# Fitting an antibody to a charged helical face of a response regulator domain

An arginine-rich helix flanked by carboxylates poses an awkward chemical problem. Water solvates those charges well, so a binder must repay the cost of covering them, with basic and acidic partners in close quarters. The target here was a response regulatory domain-containing protein from Pseudomonadaceae, and the binder was an antibody Fv. All structures and outcomes were computed, so every statement about binding is a prediction and not a measurement.

Target: MSQNNFLSEEELEALREITETPVRRPVILLVDDDEDVLAEMRELIETAEIDCLTASSAAEALRRITRDESSIDLLVTDLNMEGEGSGLDLVRELNLIGTFLPIIVLSGQAATRDVIEAMRLNVLDFMLKPVEPAYFLRVLSRSL

Starting Fv: VH: QVQLVESGPGRVKPSQTLSLTCTVSGDSVSNKDPDWNWIRQPAGKELEWIGRIDYREKTNYNPSLKSRVTISVDRSKNEFSLTLNSVTAADTAVYFCGRDQGSNFFDYWGQGTLVTVSS VL: AIQMTQSPSTLSASVGDRVTITCRASQDVFISVAWYQQKPGKAPKLLIYDASNLQSGVPTRFSGSGSGTEFTLTISSLQPDDFASYYCQQALGPPTFGRGTKVEIK

Predicted complex (target, then binder):
Amino acid sequence: MSQNNFLSEEELEALREITETPVRRPVILLVDDDEDVLAEMRELIETAEIDCLTASSAAEALRRITRDESSIDLLVTDLNMEGEGSGLDLVRELNLIGTFLPIIVLSGQAATRDVIEAMRLNVLDFMLKPVEPAYFLRVLSRSL
Amino acid sequence: QVQLVESGPGRVKPSQTLSLTCTVSGDSVSNKDPDWNWIRQPAGKELEWIGRIDYREKTNYNPSLKSRVTISVDRSKNEFSLTLNSVTAADTAVYFCGRDQGSNFFDYWGQGTLVTVSS
Amino acid sequence: AIQMTQSPSTLSASVGDRVTITCRASQDVFISVAWYQQKPGKAPKLLIYDASNLQSGVPTRFSGSGSGTEFTLTISSLQPDDFASYYCQQALGPPTFGRGTKVEIK
């Protein structure tokens, strides 16, 4: 009965999402040691009306999170940064200090060990690079 | 290529308000990654971070100064400013503006401006 | 606030000497430490970031090391241009600086 008034179930859900949209733009911290990748992915993220901050190392990311914890909504970090497993090191440090920041991990390599370790650290999602743009943006949207 | 230039009065009377402006060239106060900082140094003493502002106009202040400090930005002039209320002789220092790229490391500094608090 | 205890406060050295300056953080700051050089009447200049990374344009005779709570700045062979004050700074929390080390000619 209720699903067939004048709007479909999907249309009702869409309206609910629109009316619940936050006043401020979401903020993502994007972490990768390759500046060209940072620039390219920042451009993609910002097409979705998401503010994108960048960090080029785990240490830089940790500092930015520590000073801006309540102002960052999502962390997106590459696993394969300078030093072995440096993206995983960042996630480990964040867990040790007890942050509640949601984390998405990206990897250019499909290493089973990295996937298992990321799952143990309670990351929100794990994605392989290169990411398909539309799919990536959908993952970001549902994670914010 | 990035330059920061402090400006403002060199002398302020006790209990009054110190106001300084930093003019930015070679970069933009509207860019998302940089933070725009004020740092001071009393004669022969250690550097003290005052606070910063980012593109969202989000501010962070040194806890020891927080009750007296306001930092603001003027995007049309590509400037950011410091206001410090109720100054005393202890606020006499060289005031620097500084940029960091989200790192809390200051890679560009202005030349500094001396502010003397005296009657 | 994270305190940075820097030593020595003054150091007398000759050109060619190896100079070492130390800094101790009151709590673990990982590698989030920078070193600055300051000459009289001038702004500080960033030398080292993330404990050991040399800033672009800084001579290779400058090096940094440390992690956690103990950090050092080393000048391998002191040059006339290196007589200045040096400051460490932690960057993990609200930025705080050491009291400085003045390197003077012997």
């Amino acid at each position: 009965m209720s699903q067939n008034n004048f709007l479909s179930e999907e249309e009702l859900e869409a309206l609910r999402e629109i009316t619940e949209t936050p006043v401020r733009r979401p903020v993502i911290l994007l972490v990768d040691d390759d500046e060209d990748v940072l620039a390219e992915m920042r451009e993609l993220i910002e097409t979705a009306e998401i503010d994108c901050l960048t960090a080029s190392s785990a240490a830089e990311a940790l500092r930015r999170i520590t000073r801006d914890e309540s102002s960052i909504d999502l962390l997106v970090t590459d696993l394969n940064m300078e030093g072995e497993g440096s993206g995983l090191d960042l996630v480990r440090e964040l867990n040790l200090i007890g942050t509640f920041l949601p984390i998405i991990v990206l990897s250019g390599q499909a290493a089973t060990r990295d996937v298992i370790e990321a799952m143990r650290l309670n990351v929100l999602d794990f994605m392989l690079k290169p990411v398909e743009p539309a799919y990536f943006l959908r993952v970001l949207s549902r994670s914010l | 290529q990035v330059q920061l230039v402090e400006s403002g009065p060199g002398r302020v009377k006790p209990s009054q308000t110190l106001s300084l402006t930093c003019t930015v060239s070679g970069d933009s106060v509207s860019n998302k990654d940089p933070d725009w900082n004020w740092i001071r140094q009393p004669a022969g003493k250690e550097l003290e971070w005052i606070g910063r502002i980012d593109y969202r106009e989000k501010t962070n202040y040194n806890p020891s100064l927080k009750s007296r400090v306001t930092i603001s930005v003027d995007r049309s002039k590509n400037e950011f400013s410091l206001t410090l209320n109720s100054v005393t002789a202890a606020d006499t220092a060289v005031y620097f503006c500084g940029r960091d790229q989200g790192s809390n490391f200051f890679d560009y500094w202005g030349q500094g401006t001396l502010v003397t608090v005296s009657s | 606030a994270i305190q940075m205890t820097q030593s020595p406060s003054t150091l007398s050295a000759s050109v060619g000497d190896r100079v070492t300056i130390t800094c101790r953080a009151s709590q673990d700051v990982f590698i989030s430490v920078a070193w600055y050089q300051q000459k009289p009447g001038k702004a500080p200049k960033l030398l080292i970031y993330d404990a050991s990374n040399l800033q672009s344009g800084v001579p290779t005779r400058f090096s940094g090391s440390g992690s956690g709570t103990e950090f050092t700045l080393t000048i391998s062979s002191l040059q006339p241009d290196d007589f200045a004050s040096y400051y460490c700074q932690q960057a993990l929390g609200p930025p705080t600086f050491g009291r400085g080390t003045k390197v003077e000619i012997k």

Numbering is sequential along each chain, and antibody residues are marked VH or VL. Each variant was made from the baseline, the best design up to that point.

## 1. VH R52K

In the VH R52K variant, predicted recognition of the target was poorer than in the baseline. VH R52, in CDR-H2, had packed against target R67 despite their like charges, and with lysine the complex could not be modelled reliably. Flat guanidinium groups can stack, so lysine may have kept the repulsion while losing the fit.

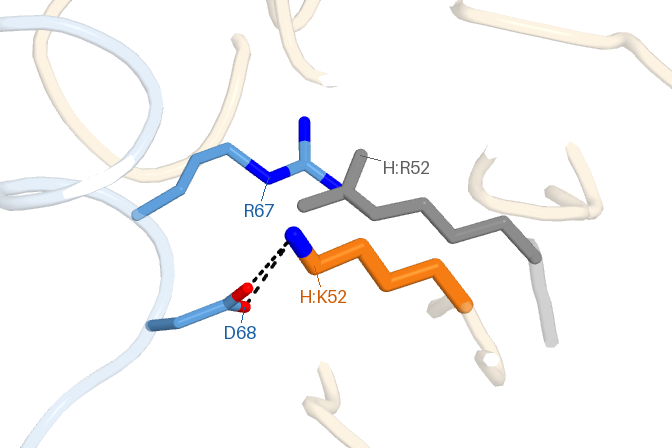
VH R52K near target R67 and D68, with the old side chain gray, the new one orange and target residues blue. These views use one predicted model apiece and draw its polar contacts as dashes; the text counts only contacts that most of the models share.

## 2. VH D35L

With VH D35L, predicted binding suffered badly. The CDR-H1 aspartate had formed a salt bridge with target R67, and the variant found no convincing placement. Leucine is similar in size but uncharged, which suggested that the carboxylate was what mattered.

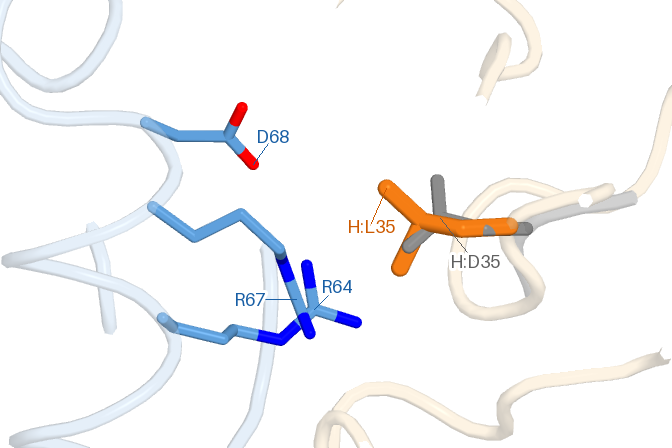
VH D35L beside target R64, R67 and D68.

## 3. VH D35Y/N60Y and VL F30W/L92V

The modelled interaction of VH D35Y/N60Y with VL F30W/L92V lost a great deal of strength. In the baseline, VH N60 had grazed target R67 and D68, while VL F30 and L92 had rested on target A59 and L62, respectively. No dependable geometry emerged. Losing the VH D35 salt bridge again was a plausible cause, though the other changes may have contributed.

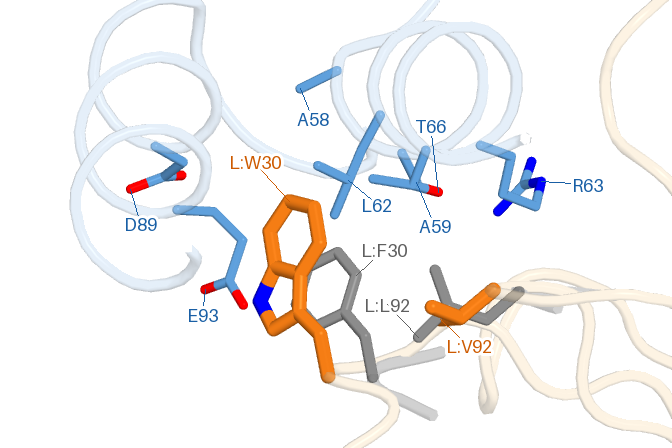
VL F30W/L92V among target residues including A59, L62, R63 and E93.

## 4. VH R52Y/S103Q and VL S32Y/A91W

Carrying VH R52Y/S103Q and VL S32Y/A91W, the antibody was predicted to bind far less readily. VL S32 and the VH S103 backbone had hydrogen-bonded to target R63, with VL A91 just in reach of it. Enlarging all three may have crowded that arginine, but VH R52 was also gone, and the uncertain model could not separate these effects.

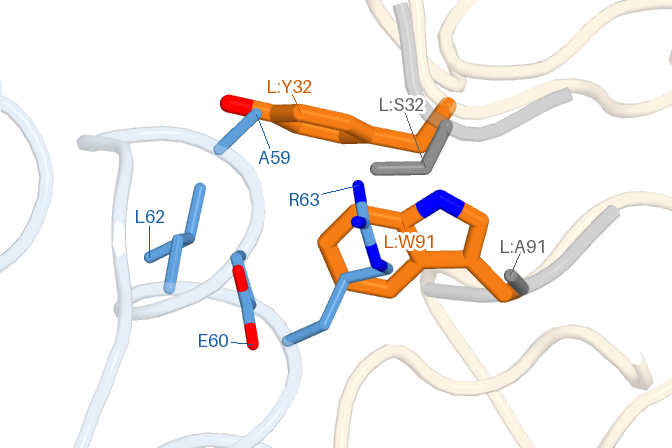
VL S32Y/A91W laid onto the baseline pose beside target A59, E60, L62 and R63.

## 5. VH K32I and VL I31T

Introducing VH K32I and VL I31T had little effect on predicted binding. In CDR-H1, VH I32 gave up the lysine's salt bridge to target E46 and lay against target D51 and L53. The smaller VL T31 drew back from target A59. Nearby, VH D33 lost its hydrogen bonds to target T54 and R64, while the VH G102 backbone gained one to R67. Gains and losses apparently cancelled, and neither change was kept.

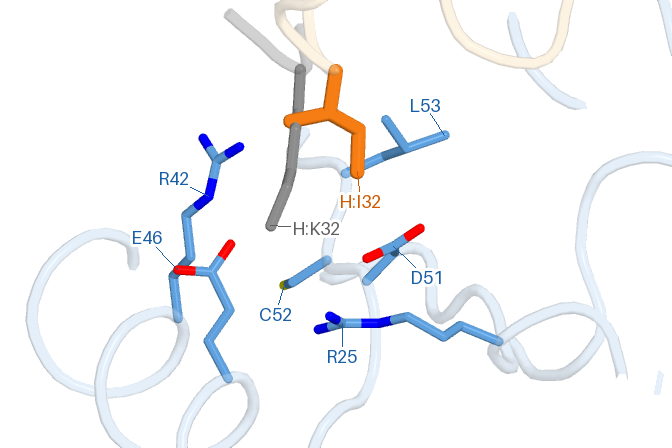
VH K32I near target E46, D51 and L53.

## 6. VH R52Y/R56G/D100V/F105T

In the VH R52Y/R56G/D100V/F105T variant, computed recognition was much poorer. These changes removed the salt bridges from VH R56 to target D68 and from VH D100 to R67, along with the side chains lying against R67 and R63. The binding mode became uncertain, and no single loss could be blamed.

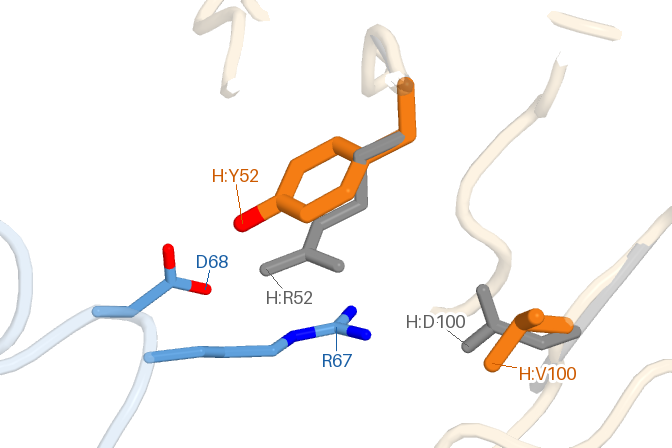
VH R52Y/D100V laid onto the baseline pose beside target R67 and D68.

## 7. VH S103E

As for VH S103E, predicted binding fell sharply. This CDR-H3 serine had engaged target R63 through its backbone, and glutamate left the complex without a trustworthy model. An acid near an arginine looks attractive, but the longer side chain may have lacked room or been repelled by target E60.

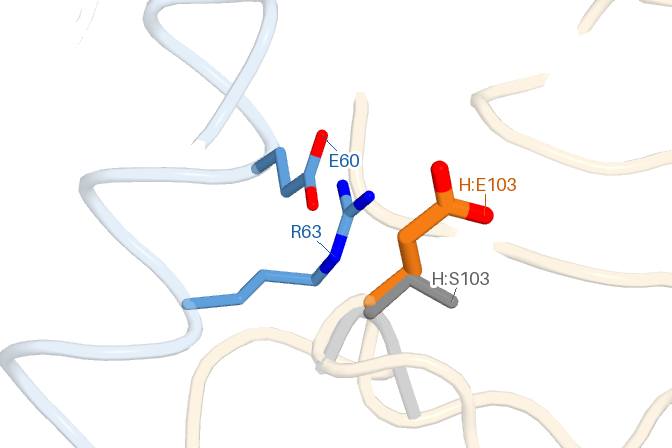
VH S103E beside target E60 and R63.

## 8. VL L92I

The modelled interaction of the VL L92I variant kept roughly the strength of the baseline. The CDR-L3 leucine had packed on target L62, whereas isoleucine only brushed R63 and T66. That particular packing thus seemed dispensable, but leucine stayed.

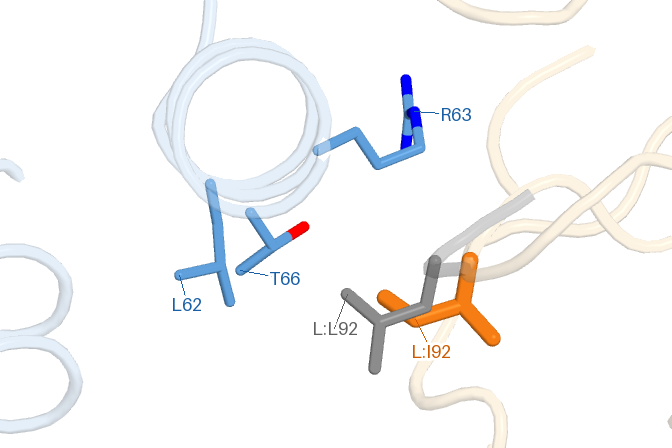
VL L92I beside target L62, R63 and T66.

## 9. VH D100E

With VH D100E, the antibody was expected to bind more readily. Either acid at this CDR-H3 position paired with target R67. With glutamate, VH N60 also settled against R67 and VL L92 against R63 and T66, although VH D33 lost its hydrogen bonds to T54 and R64. The extra methylene may have let the salt bridge form with the helix better seated. This became the baseline.

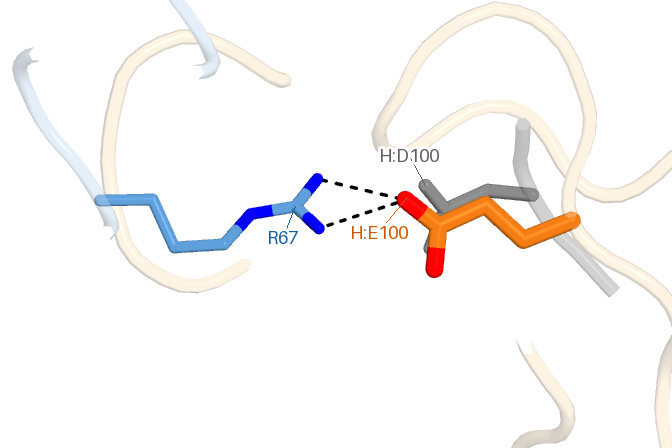
VH D100E facing target R67.

## 10. VH F105Y and VL N53K

When introduced together, VH F105Y and VL N53K improved predicted binding. The CDR-H3 ring still lay against target R63, now with a hydroxyl suited to polar surroundings. VL position 53, in CDR-L2, made no lasting contact before or after. The contacts did not clearly explain the gain or assign it to either change, and both were carried forward.

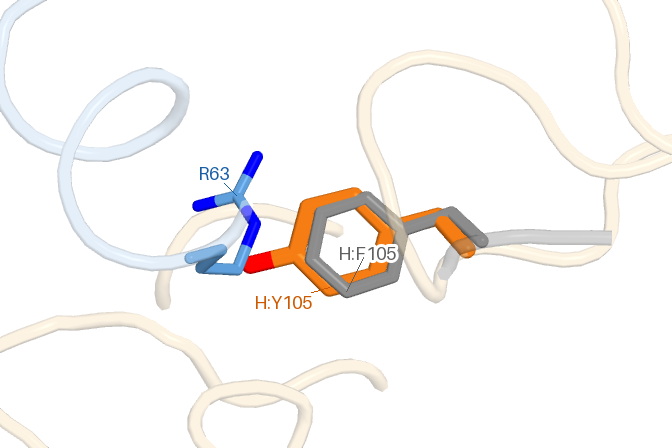
VH F105Y against target R63.

## 11. VH V29I/N60K/E100D and VL F30K

In the variant combining VH V29I/N60K/E100D with VL F30K, predicted recognition was poorer than in the baseline. VL K30 traded packing on target A59 for a salt bridge to E93, and VH I29 stayed out of contact. The pose shifted, restoring VH D33's hydrogen bonds to target T54 but breaking the one from the VH G102 backbone to R63. Shortening the acid at VH 100 and placing VH K60 near target R67 were both possible liabilities.

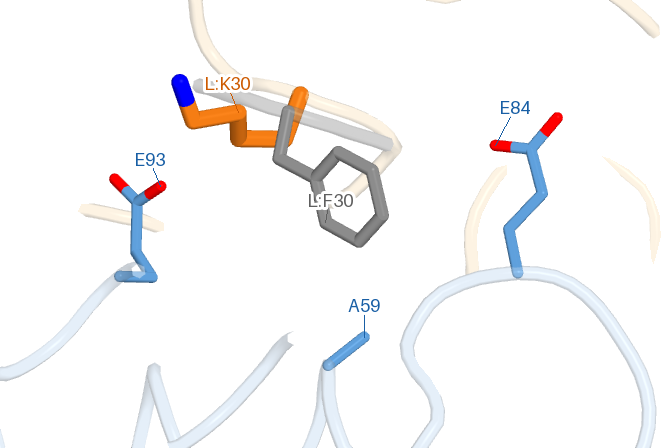
VL F30K near target A59, E84 and E93.

## 12. VL I31Y/L92Y

With VL I31Y/L92Y, modelled binding suffered. VL Y31 left target A59, keeping contact with E84 and reaching G85, while VL Y92 held L62 but lost R63. New contacts, including a hydrogen bond from VL D50 to target S57, did not compensate. The rings may have fitted the helix less well than aliphatic side chains.

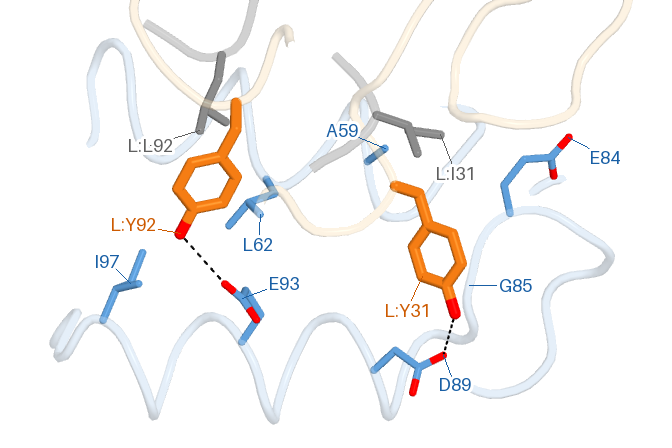
VL I31Y/L92Y near target A59, L62, E84 and G85.

## 13. VL F30K

The predicted interaction of the VL F30K variant gained strength over the baseline. Where the CDR-L1 phenylalanine had rested on target A59, lysine packed against L62 and formed a salt bridge with E93, apparently using both its hydrocarbon stem and its charge. The change was kept, and its effect alone suggested that the loss in variant 11 came from the accompanying VH changes.

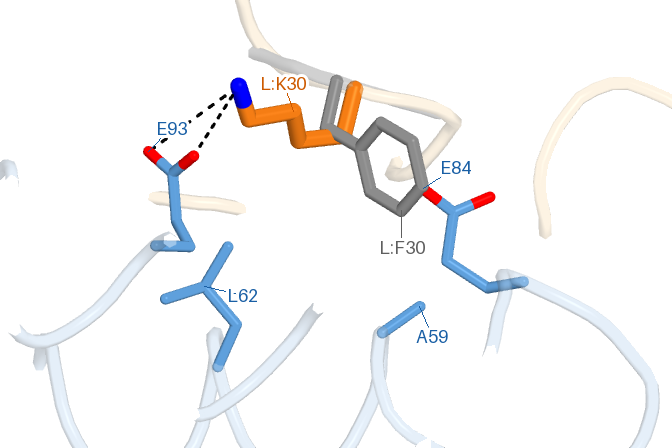
VL F30K among target A59, L62, E84 and E93.

## 14. VH N60Y

Given VH N60Y, the antibody was predicted to bind less readily. The CDR-H2 tyrosine packed on target D68 and hydrogen-bonded to it, where asparagine had hardly reached. Elsewhere, however, VH K32 came close to the like-charged target R25, and the VH G102 backbone lost its hydrogen bond to R63. A good local contact may have been paid for across the interface.

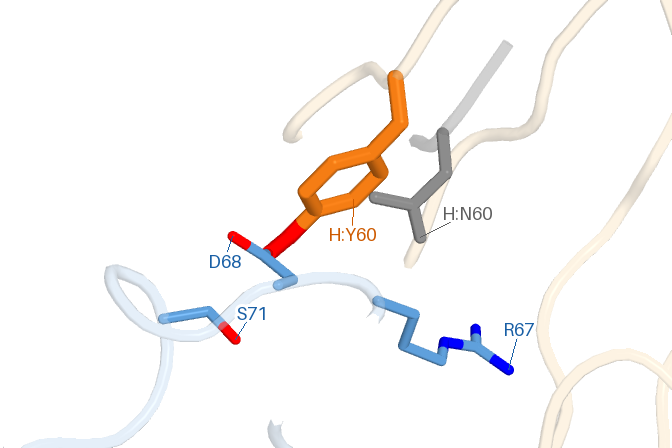
VH N60Y beside target R67, D68 and S71.

## 15. VH D35F and VL G93N

Introducing VH D35F and VL G93N severely impaired predicted binding. Both new side chains packed on target R67, which VL G93 had not contacted, but the VH D35 salt bridge was gone. So were the contacts of VH G102 with target R63 and of VL L92 with L62. As with the earlier replacements at VH 35, a neutral group seemed a poor substitute for the counter-charge.

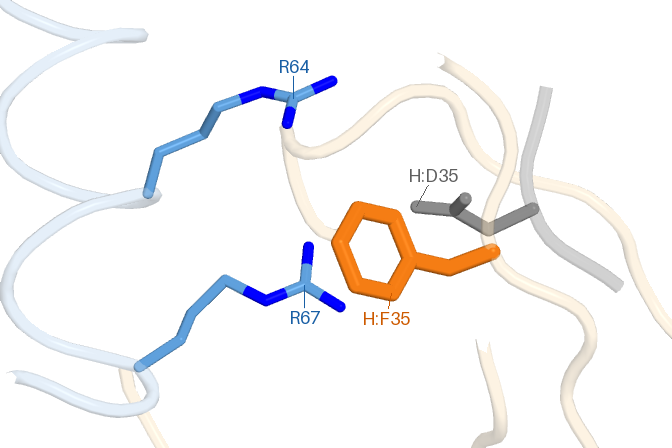
VH D35F beside target R64 and R67.

## 16. VH D33Q/N60Y and VL A91G/P94I

In the variant combining VH D33Q/N60Y with VL A91G/P94I, predicted recognition improved over the baseline. In CDR-H1, VH Q33 gave up the aspartate's salt bridge to target R42, packed on L53, and hydrogen-bonded to the backbone and side chain of T54. An amide suits such a strand because it can both donate and accept hydrogen bonds.

VH Y60 again engaged target D68, while VL G91 remained at the fringe of R63 and VL I94 made no steady contact. Since VH N60Y alone had been unfavorable, its companions presumably offset or accommodated it, though none was tested alone. All four were kept.

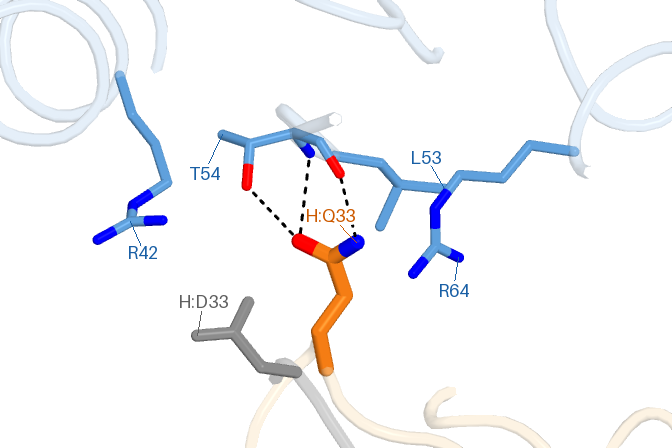
VH D33Q near target R42, L53, T54 and R64.

## The resulting design

Variant 16 was the best overall, with a confidently modelled interface and far better predicted binding than the start. It carried VH D33Q/N60Y/D100E/F105Y and VL F30K/N53K/A91G/P94I.

Final Fv: VH: QVQLVESGPGRVKPSQTLSLTCTVSGDSVSNKQPDWNWIRQPAGKELEWIGRIDYREKTYYNPSLKSRVTISVDRSKNEFSLTLNSVTAADTAVYFCGREQGSNYFDYWGQGTLVTVSS VL: AIQMTQSPSTLSASVGDRVTITCRASQDVKISVAWYQQKPGKAPKLLIYDASKLQSGVPTRFSGSGSGTEFTLTISSLQPDDFASYYCQQGLGIPTFGRGTKVEIK

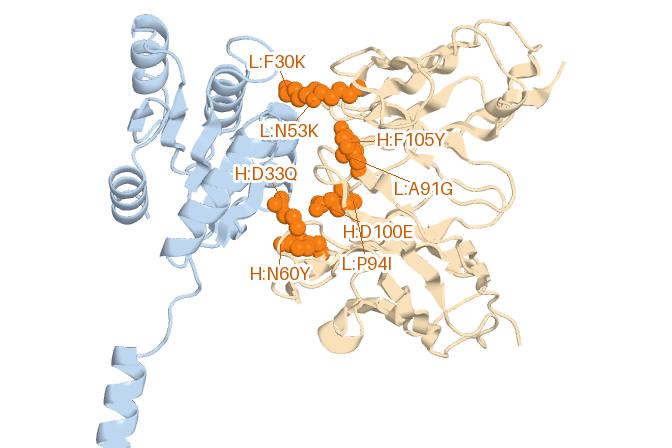
The final complex, with the target pale blue, the binder pale orange and side chains that differ from the start as orange spheres.

## What this target wants

The predictions favored an interface built around target R67 and R63. R67 took carboxylates from VH D35 and E100, with the longer acid preferred at VH 100, where it also reached R64 in the final model. VH R52 lay alongside and was better left as arginine. R63 was held by an acid at VL D50, an aromatic ring at VH Y105, and small serines at VH 103 and VL 32.

At the margins, the models favored lysine at VL 30 for target E93, with aliphatic side chains at VL 31 and 92 for A59 and L62. The best design also paired VH K58 with target D68 and VH K32 with E46. Its VH Q33 on the target strand and VH Y60 on D68 were supported only as part of a combination.

The predictions argued against neutral replacements for VH D35, glutamate at VH 103, tyrosines at VL 31 and 92 together, and probably added bulk around target R63. They also cautioned against judging a change by its new contact alone, since some variants gained one and still lost ground overall.